Engineer: The target is a Fido domain-containing protein from Lactobacillales, and the binder is a 77-residue minibinder.

Target sequence: MNFLTENNLITINAYLIQRYSPGEDVGVKVPEALDMTVNSVHTSLFGEEMYPTLFDKSAVLFINLIKKHCFYNANKRTAYHALATFLQMNNYEILLETDDAVEFCVMVATWDDEFDILKKKVRNTIKDNSKALDV

Starting binder: MSKEERKAQNNEIFYKVQKTKFKDEPEVLKLLKLLSTGDYTAEDLEKFLKDNPDLSDSVKDIVQQTIKAVKKYDAAR

Computed backbone of the complex, before any changes:
């Protein structure tokens, strides 16, 4: 499985701001949150991965990029591009139309209920809207 | 596979994916090739600006903002 690095996420953030919202500040607002977000996909308890599948890892990455506000700007747009990139690096393509992708990001950003419910909901949405690419 | 080889493979795959998204922007692709190594430093980006004086103002701005972000992130670690 291929993984995004902190520098990959910084690159995505910088480029998306320049392309879609020029004039907004580029950069990492909370460096500790970015480090934790990248490493959280590998979390294990008692020798077992908490996020074992590609879709489990994709869900926790996406949620944390939106909710932890790692960047000054474009956190939702960065999170979705990072999600799509991570899936594609692992031979999956996410097939949400632009408006559905925006609604998905907003649902995550505004979620104020139990986190485990959100993780399952996000995982299932990603899985149900992703297609395996030919290898 | 060594840790360095695995990291290089991931960065090449990252660049390949970004290339499909930005295929019509040759200046951006030149920058993304550097950025997708994952091992770039603020010094590498400063050299990129020096070596490419004819870049558009928008691409130069991306590079300058990325330098600030990398320096801030590295200083916090």
């Amino acid at each position: 499985m291929n993984f995004l690095t902190e520098n990959n996420l910084i690159t995505i953030n910088a480029y998306l701001i320049q392309r879609y919202s020029p004039g907004e500040d580029v950069g990492v607002k909370v460096p500790e949150a970015l480090d934790m977000t990248v490493n959280s996909v590998h979390t294990s308890l008692f020798g077992e991965e908490m996020y074992p599948t590609l879709f489990d890892k994709s869900a926790v990455l996406f949620i944390n990029l939106i909710k932890k506000h790692c960047f000054y700007n474009a956190n939702k747009r960065t999170a979705y591009h990072a999600l799509a990139t991570f899936l594609q690096m692992n031979n999956y393509e996410i097939l949400l139309e632009t408006d559905d992708a925006v609604e998905f990001c907003v649902m995550v950003a505004t979620w104020d209920d139990e986190f485990d419910i959100l993780k399952k909901k996000v995982r299932n949405t990603i899985k149900d809207n992703s297609k395996a690419l030919d290898v | 596979m060594s840790k360095e080889e695995r990291k290089a493979q991931n960065n090449e795959i990252f660049y390949k994916v970004q290339k499909t998204k930005f295929k019509d922007e040759p200046e951006v692709l030149k920058l993304l090739k550097l950025l997708s190594t994952g091992d770039y430093t603020a010094e590498d980006l400063e050299k990129f600006l020096k070596d490419n004086p004819d870049l558009s103002d928008s691409v130069k701005d991306i590079v300058q903002q990325t330098i600030k972000a990398v320096k801030k992130y590295d200083a916090a670690r």

Where is the site?

Analyst: It is mostly helical, covering the target's N-terminal stretch through Y15 and Q18, the region from V26 to D35, and the face from H81 to M89. The binder meets it mainly with helices 1 and 4 and the loop carrying its Y40. All structures and changes in binding here are computed, and none is measured.

Engineer: Each round makes swaps in the best binder so far, the parent sequence. Does I13D+K21Y+A69N bring about stronger binding than the start?

Analyst: Yes, stronger binding is predicted, and this becomes the parent sequence. On helix 1, D13 keeps isoleucine's contact with target M89 and adds a hydrogen bond to target N2. Y21 lies against target H81, as lysine did, and also bonds to target Q88. On helix 4, N69 reaches the target's V26 and G27 and bonds to its V28 backbone, where alanine made little contact. With the swaps arriving together, none can take the credit.

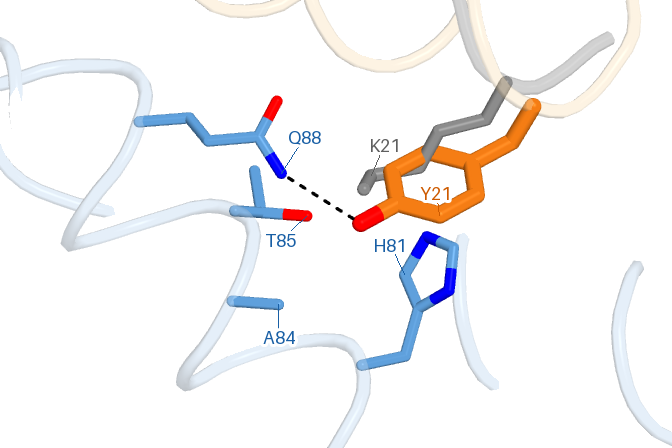
K21Y beside target H81, A84, T85 and Q88, with the old side chain gray, the new one orange and target residues blue. These views use one predicted model apiece and draw its polar contacts as dashes; the discussion ignores those that don't recur across predictions.

Engineer: Does T66L strengthen how the binder holds onto the target?

Analyst: Yes, it is predicted to, and it is carried forward. Threonine on helix 4 only grazes target A14, whereas leucine packs against both I10 and A14. A longer, nonpolar side chain probably covers that hydrophobic patch better.

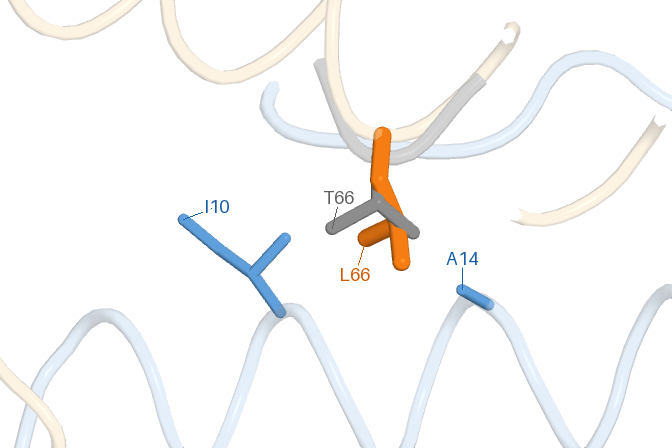
T66L with target I10 and A14.

Engineer: Should I expect Y21N+N69Y+A76I to boost binding?

Analyst: No, expect a steep decline. N21 hydrogen-bonds to target H81 but gives up Q88. Y69 loses the bond to the target's V28 backbone and hardly meets the loop, despite its size. I76 rests on target P31, as alanine did. Either lost bond could matter, but the swaps cannot be separated.

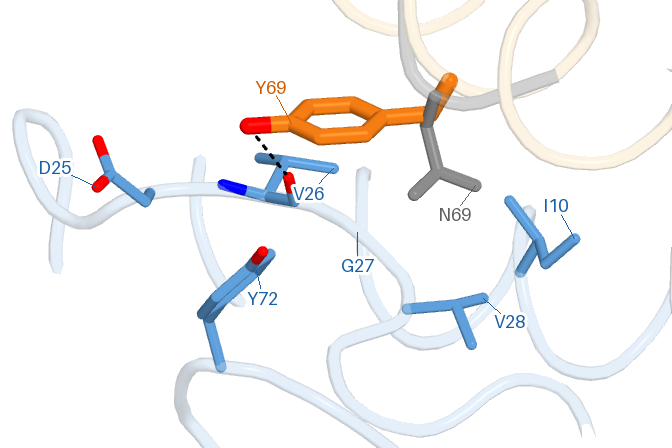
N69Y with target I10, D25 to V28, and Y72.

Engineer: Can F14M be regarded as beneficial for engaging the target?

Analyst: No, it is predicted to be detrimental. The phenylalanine on helix 1 sits among target L4, N8, T11, I12, T85 and M89. The slimmer methionine misses T11 and I12, and binder Q18 loses its hydrogen bonds to target H81 and T85. Those losses may explain the decline in this parent sequence.

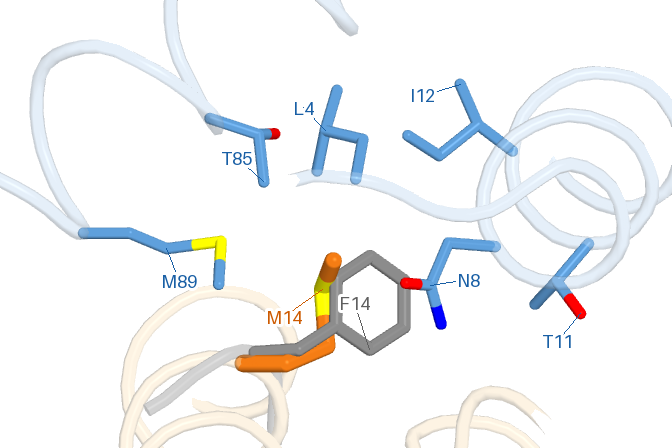
F14M among target L4, N8, T11, I12, T85 and M89.

Engineer: Tell me if Y21T compromises binding.

Analyst: Yes, predicted binding is compromised. Threonine still touches target H81 but drops the bond to Q88, and new contacts from binder V28 and L32 to target Y15 do not compensate. This suggests that tyrosine's reach matters, with a ring for packing and a distant hydroxyl for bonding.

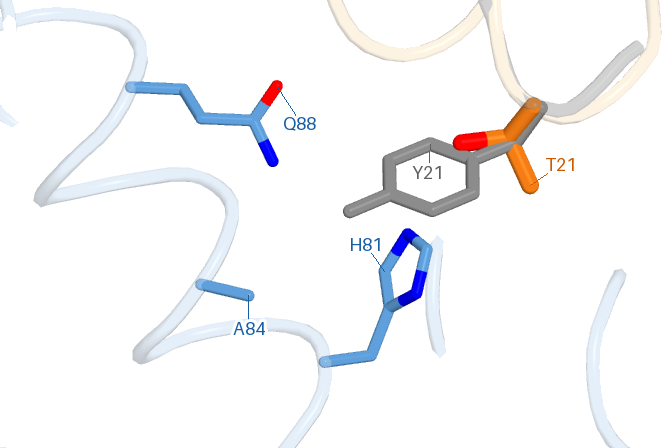
Y21T with target H81, A84 and Q88.

Engineer: Comment on whether Q65L favours or disfavours binding.

Analyst: It disfavours binding in the prediction. Glutamine and leucine both lie against target V26 from helix 4, so the contacts do not explain the difference. A polar tip may be more comfortable beside the target's acidic E24 and D25.

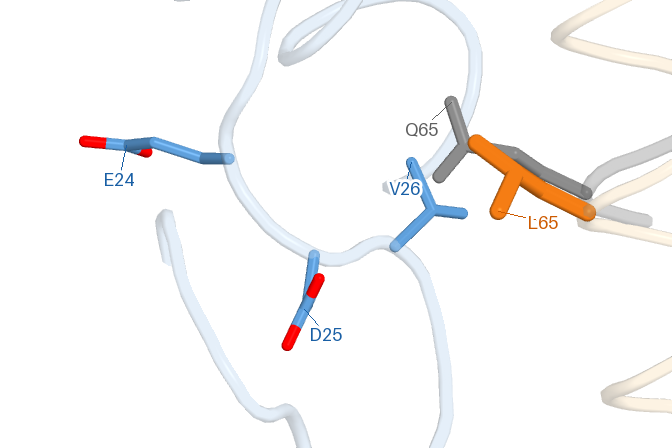
Q65L with target E24, D25 and V26.

Engineer: Does L66K give stronger binding than the parent sequence?

Analyst: No, predicted binding weakens sharply, and the binder can no longer be placed with confidence. Leucine covers target I10 and A14, and burying lysine's charge against those nonpolar side chains would probably be costly.

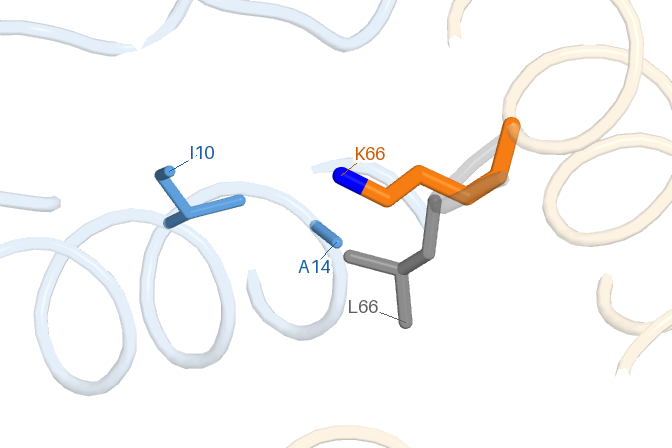
L66K with target I10 and A14.

Engineer: Does Q65Y tighten the binder's hold?

Analyst: No, the modelled hold gets weaker. Tyrosine keeps the contact with target V26, but binder N69 loses its bond to the target's V28 backbone, and binder Y73 leaves target E6 and L34. The ring may nudge helix 4. Neither of the more hydrophobic replacements matches glutamine.

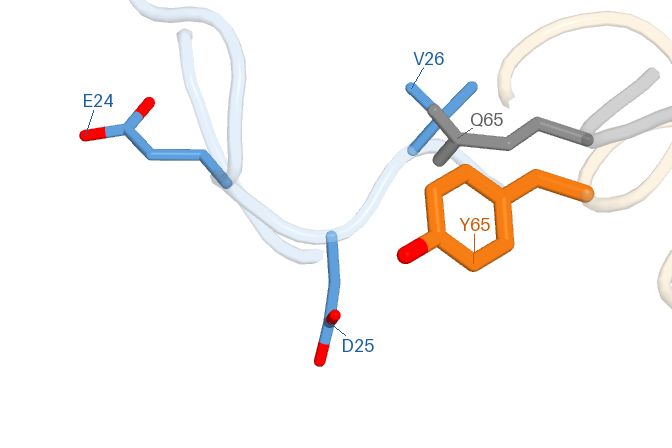
Q65Y with target E24, D25 and V26.

Engineer: Should I expect a boost from Y40L?

Analyst: No, expect essentially no change, so the parent sequence stays. This loop tyrosine lies against target N7 and hydrogen-bonds to both N7 and T11. Leucine gives up the bonds but packs against N7 and I10. Binder L66 also gains target V26, while binder Y73 and A76 shed contacts. Nonpolar packing seems able to offset the lost bonds.

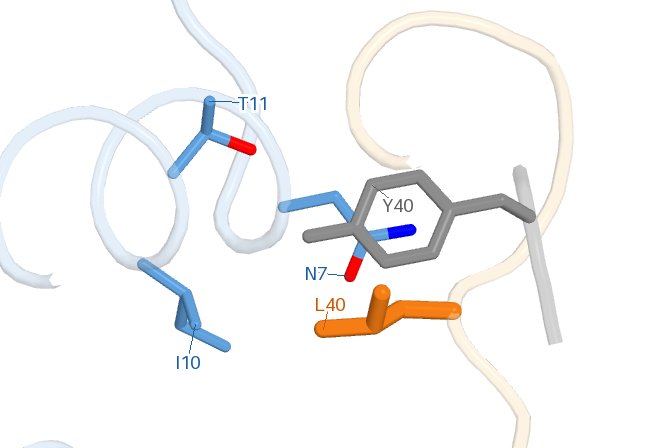
Y40L with target N7, I10 and T11.

Engineer: Would D13S+F22M+E25L be beneficial?

Analyst: No, it is predicted to be highly detrimental, and the binder adopts a different pose. In the parent sequence, D13 bonds to target N2, F22 rests on target Y15, and E25 forms a salt bridge with target R19. Now S13 only brushes target Y20 and R77, M22 lies on target A84, and L25 on target T85 and Q88. Losing those polar and aromatic contacts together may remove what orients the binder, though no single swap can be blamed.

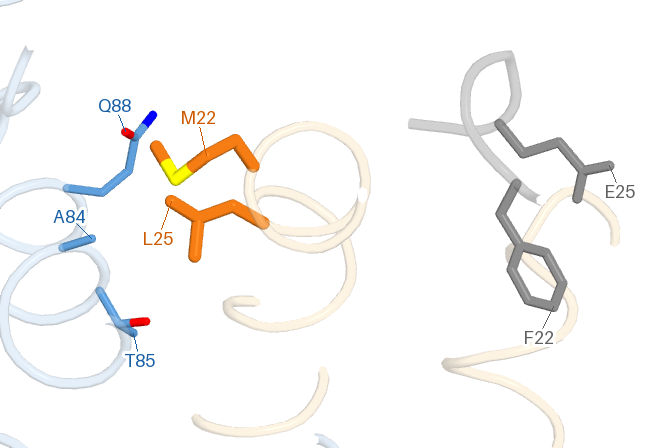
E25L and F22M with target A84, T85 and Q88, the old binder laid onto the new pose.

Engineer: Does N69A compromise binding?

Analyst: It doesn't; predicted binding strengthens greatly, and this is the new parent sequence. Asparagine touches target G27 and bonds to the V28 backbone. The restored alanine simply rests against target V26, while binder D13 gains packing against target N2. A small methyl group may fit this loop better than an amide, which must shed water to make its bond. It also suggests that the first round's gain came despite A69N.

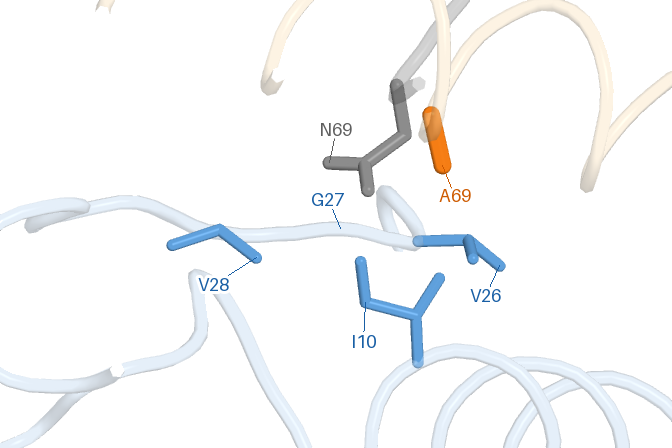
N69A with target I10, V26, G27 and V28.

Engineer: Does V17G+S58A+L66T favour or disfavour binding?

Analyst: It strongly disfavours predicted binding. On helix 1, V17 packs against target T85, Q88 and M89, but glycine scarcely reaches Q88. On helix 4, A58 just brushes target Q18, where serine had no steady contact, and T66 gives up leucine's packing against target I10 and A14. Binder Y21 also loses its bond to target Q88. The earlier T66L result implicates position 66, but the other swaps' shares are unknown.

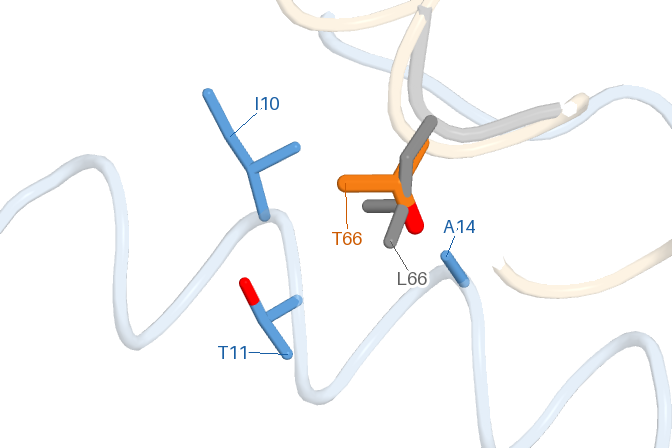
L66T with target I10, T11 and A14.

Engineer: Does D51E bring about stronger binding?

Analyst: No, predicted binding about matches the parent sequence, which stays. Neither side chain has a lasting contact with the target from helix 3, so lengthening it while keeping its charge probably changes little.

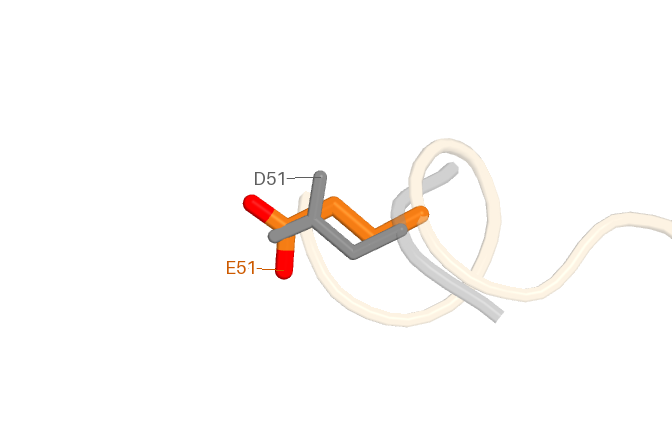
D51E, with no target residue close enough to be drawn.

Engineer: Does L35F strengthen the hold on the target?

Analyst: No, the predicted hold gets much weaker. Leucine on helix 2 packs against target T11, while phenylalanine finds no steady partner. Binder F22, E25 and V28 gain contacts, but binder G38 loses its backbone bond to target T5, and binder D13 and A69 lose packing. The rigid ring may fit poorly and shift the interface.

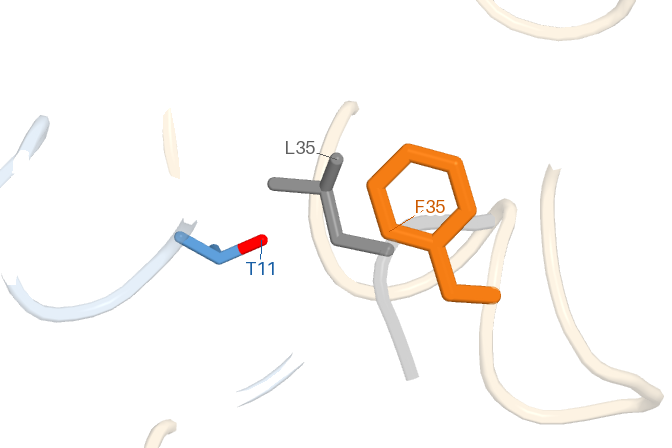
L35F with target T11.

Engineer: Is A76P likely to boost binding?

Analyst: No, expect a decline. Alanine near the end of helix 4 rests on target P31. Proline loses that contact, and binder K72 loses its hydrogen bond to target Y72. Proline cannot donate a backbone hydrogen bond, so it may distort the helix end.

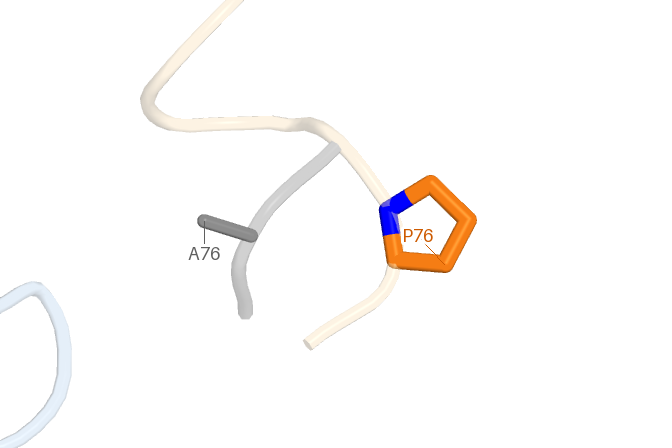
A76P, with the old binder laid onto the new pose and no target residue close enough to be drawn.

Engineer: Can F14M be regarded as beneficial in the present parent sequence?

Analyst: Yes, here it is predicted to be beneficial, and it is carried forward. Methionine again keeps target L4, N8, T85 and M89 while missing I12, and binder Q18 again loses its bonds. Binder D13 also leaves target M89, but this time binder I62 gains target A14 and Y15. The only sequence difference from the earlier attempt is alanine in place of asparagine at binder position 69. That may let the binder settle differently, though the contacts do not fully explain the reversal.

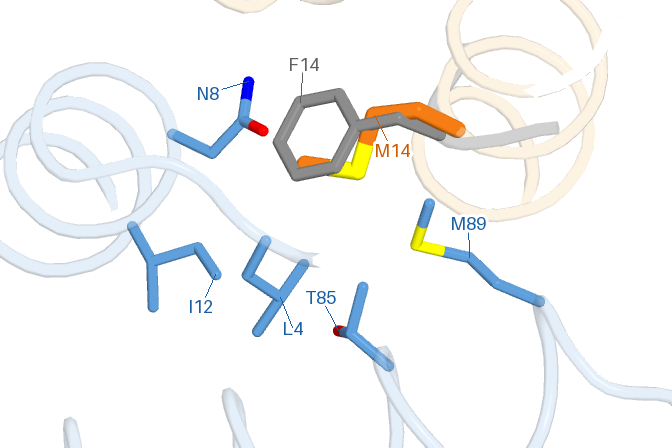
F14M among target L4, N8, I12, T85 and M89.

Engineer: Tell me whether A69G compromises binding.

Analyst: Yes, predicted binding is severely compromised. In this parent sequence alanine only lightly touches target I10, V26 and G27, and glycine drops V26. Further off, binder Y21 and S58 lose backbone bonds to target Y15 and Q18, and binder I62 leaves target A14. Glycine's flexibility may loosen helix 4, which would explain so large an effect from one methyl group.

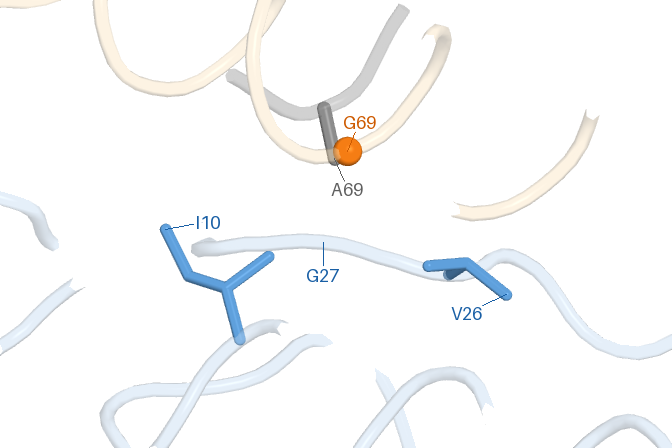
A69G with target I10, V26 and G27.

Engineer: Comment on whether Y40H favours binding or disfavours it.

Analyst: It heavily disfavours predicted binding, and no reliable pose emerges. Tyrosine packs against target N7 and bonds to N7 and T11. Since leucine was tolerated, losing the hydroxyl is unlikely to be the whole reason. Histidine may be too short to replace tyrosine's bonds and too polar to replace leucine's packing.

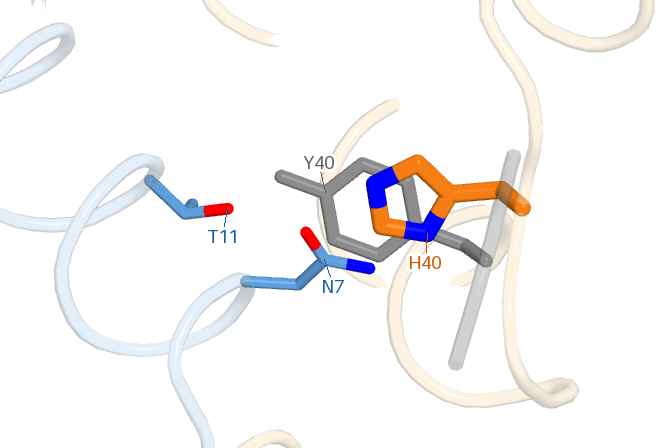
Y40H with target N7 and T11.

Engineer: Does Y73L lead to stronger binding than the parent sequence?

Analyst: No, predicted binding weakens greatly. From helix 4, tyrosine spans target E6, I10, V28, P31 and L34 and hydrogen-bonds to target D35. Leucine keeps only E6, I10 and P31, and a new bond from binder K72 to the target's V28 backbone does not make up for it. This pocket appears to need a long aromatic side chain with a polar tip.

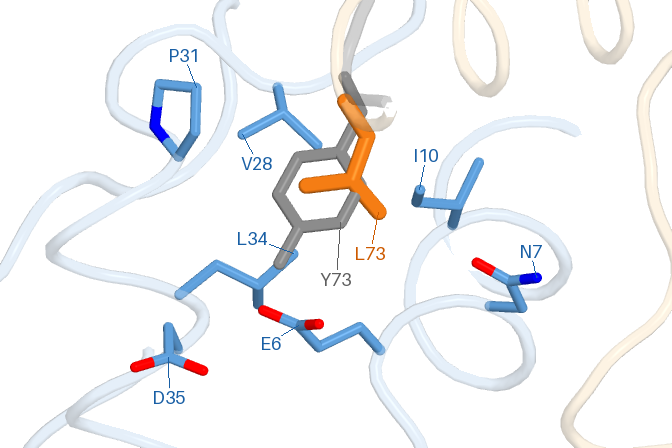
Y73L with target E6, N7, I10, V28, P31, L34 and D35.

Engineer: Which design comes out best overall?

Analyst: The one carrying I13D+F14M+K21Y+T66L. It is predicted to bind far better than the start, with a confidently modelled interface.

Its sequence: MSKEERKAQNNEDMYKVQKTYFKDEPEVLKLLKLLSTGDYTAEDLEKFLKDNPDLSDSVKDIVQQLIKAVKKYDAAR

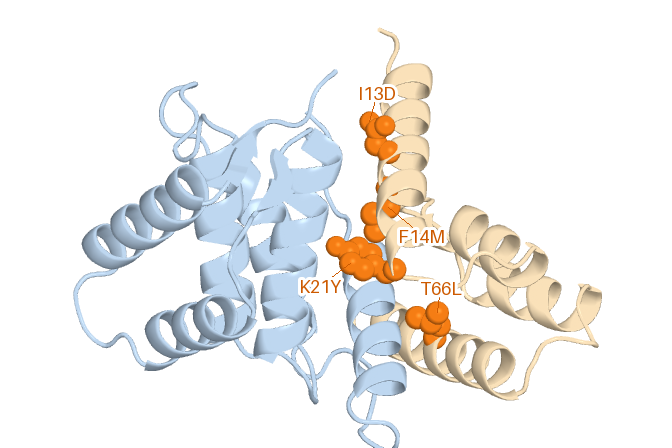
The whole final complex, with the target pale blue, the binder pale orange and side chains that differ from the start as orange spheres.

Engineer: So what does this target want from a binder?

Analyst: On helix 4, the predictions favour leucine at 66 over target I10 and A14, tyrosine at 73 reaching target D35, glutamine at 65, and alanine at 69 and 76. On helix 1, they favour tyrosine at 21 between target H81 and Q88, and a hydrophobic residue at 14 against target L4 and M89, with methionine preferred once 69 is alanine. Binder D13 and V17 also contact the target, but neither is tested alone. Between those helices, the predictions favour leucine at 35 against target T11, and tyrosine or leucine at 40 against target N7.

They argue against charge or a short polar side chain at 66, shorter replacements for the tyrosines at 21 and 73, histidine at 40, phenylalanine at 35, leucine or tyrosine at 65, asparagine or glycine at 69, and proline at 76. Fit appears to count for more than an extra hydrogen bond, and a swap's predicted value can depend on the rest of the binder.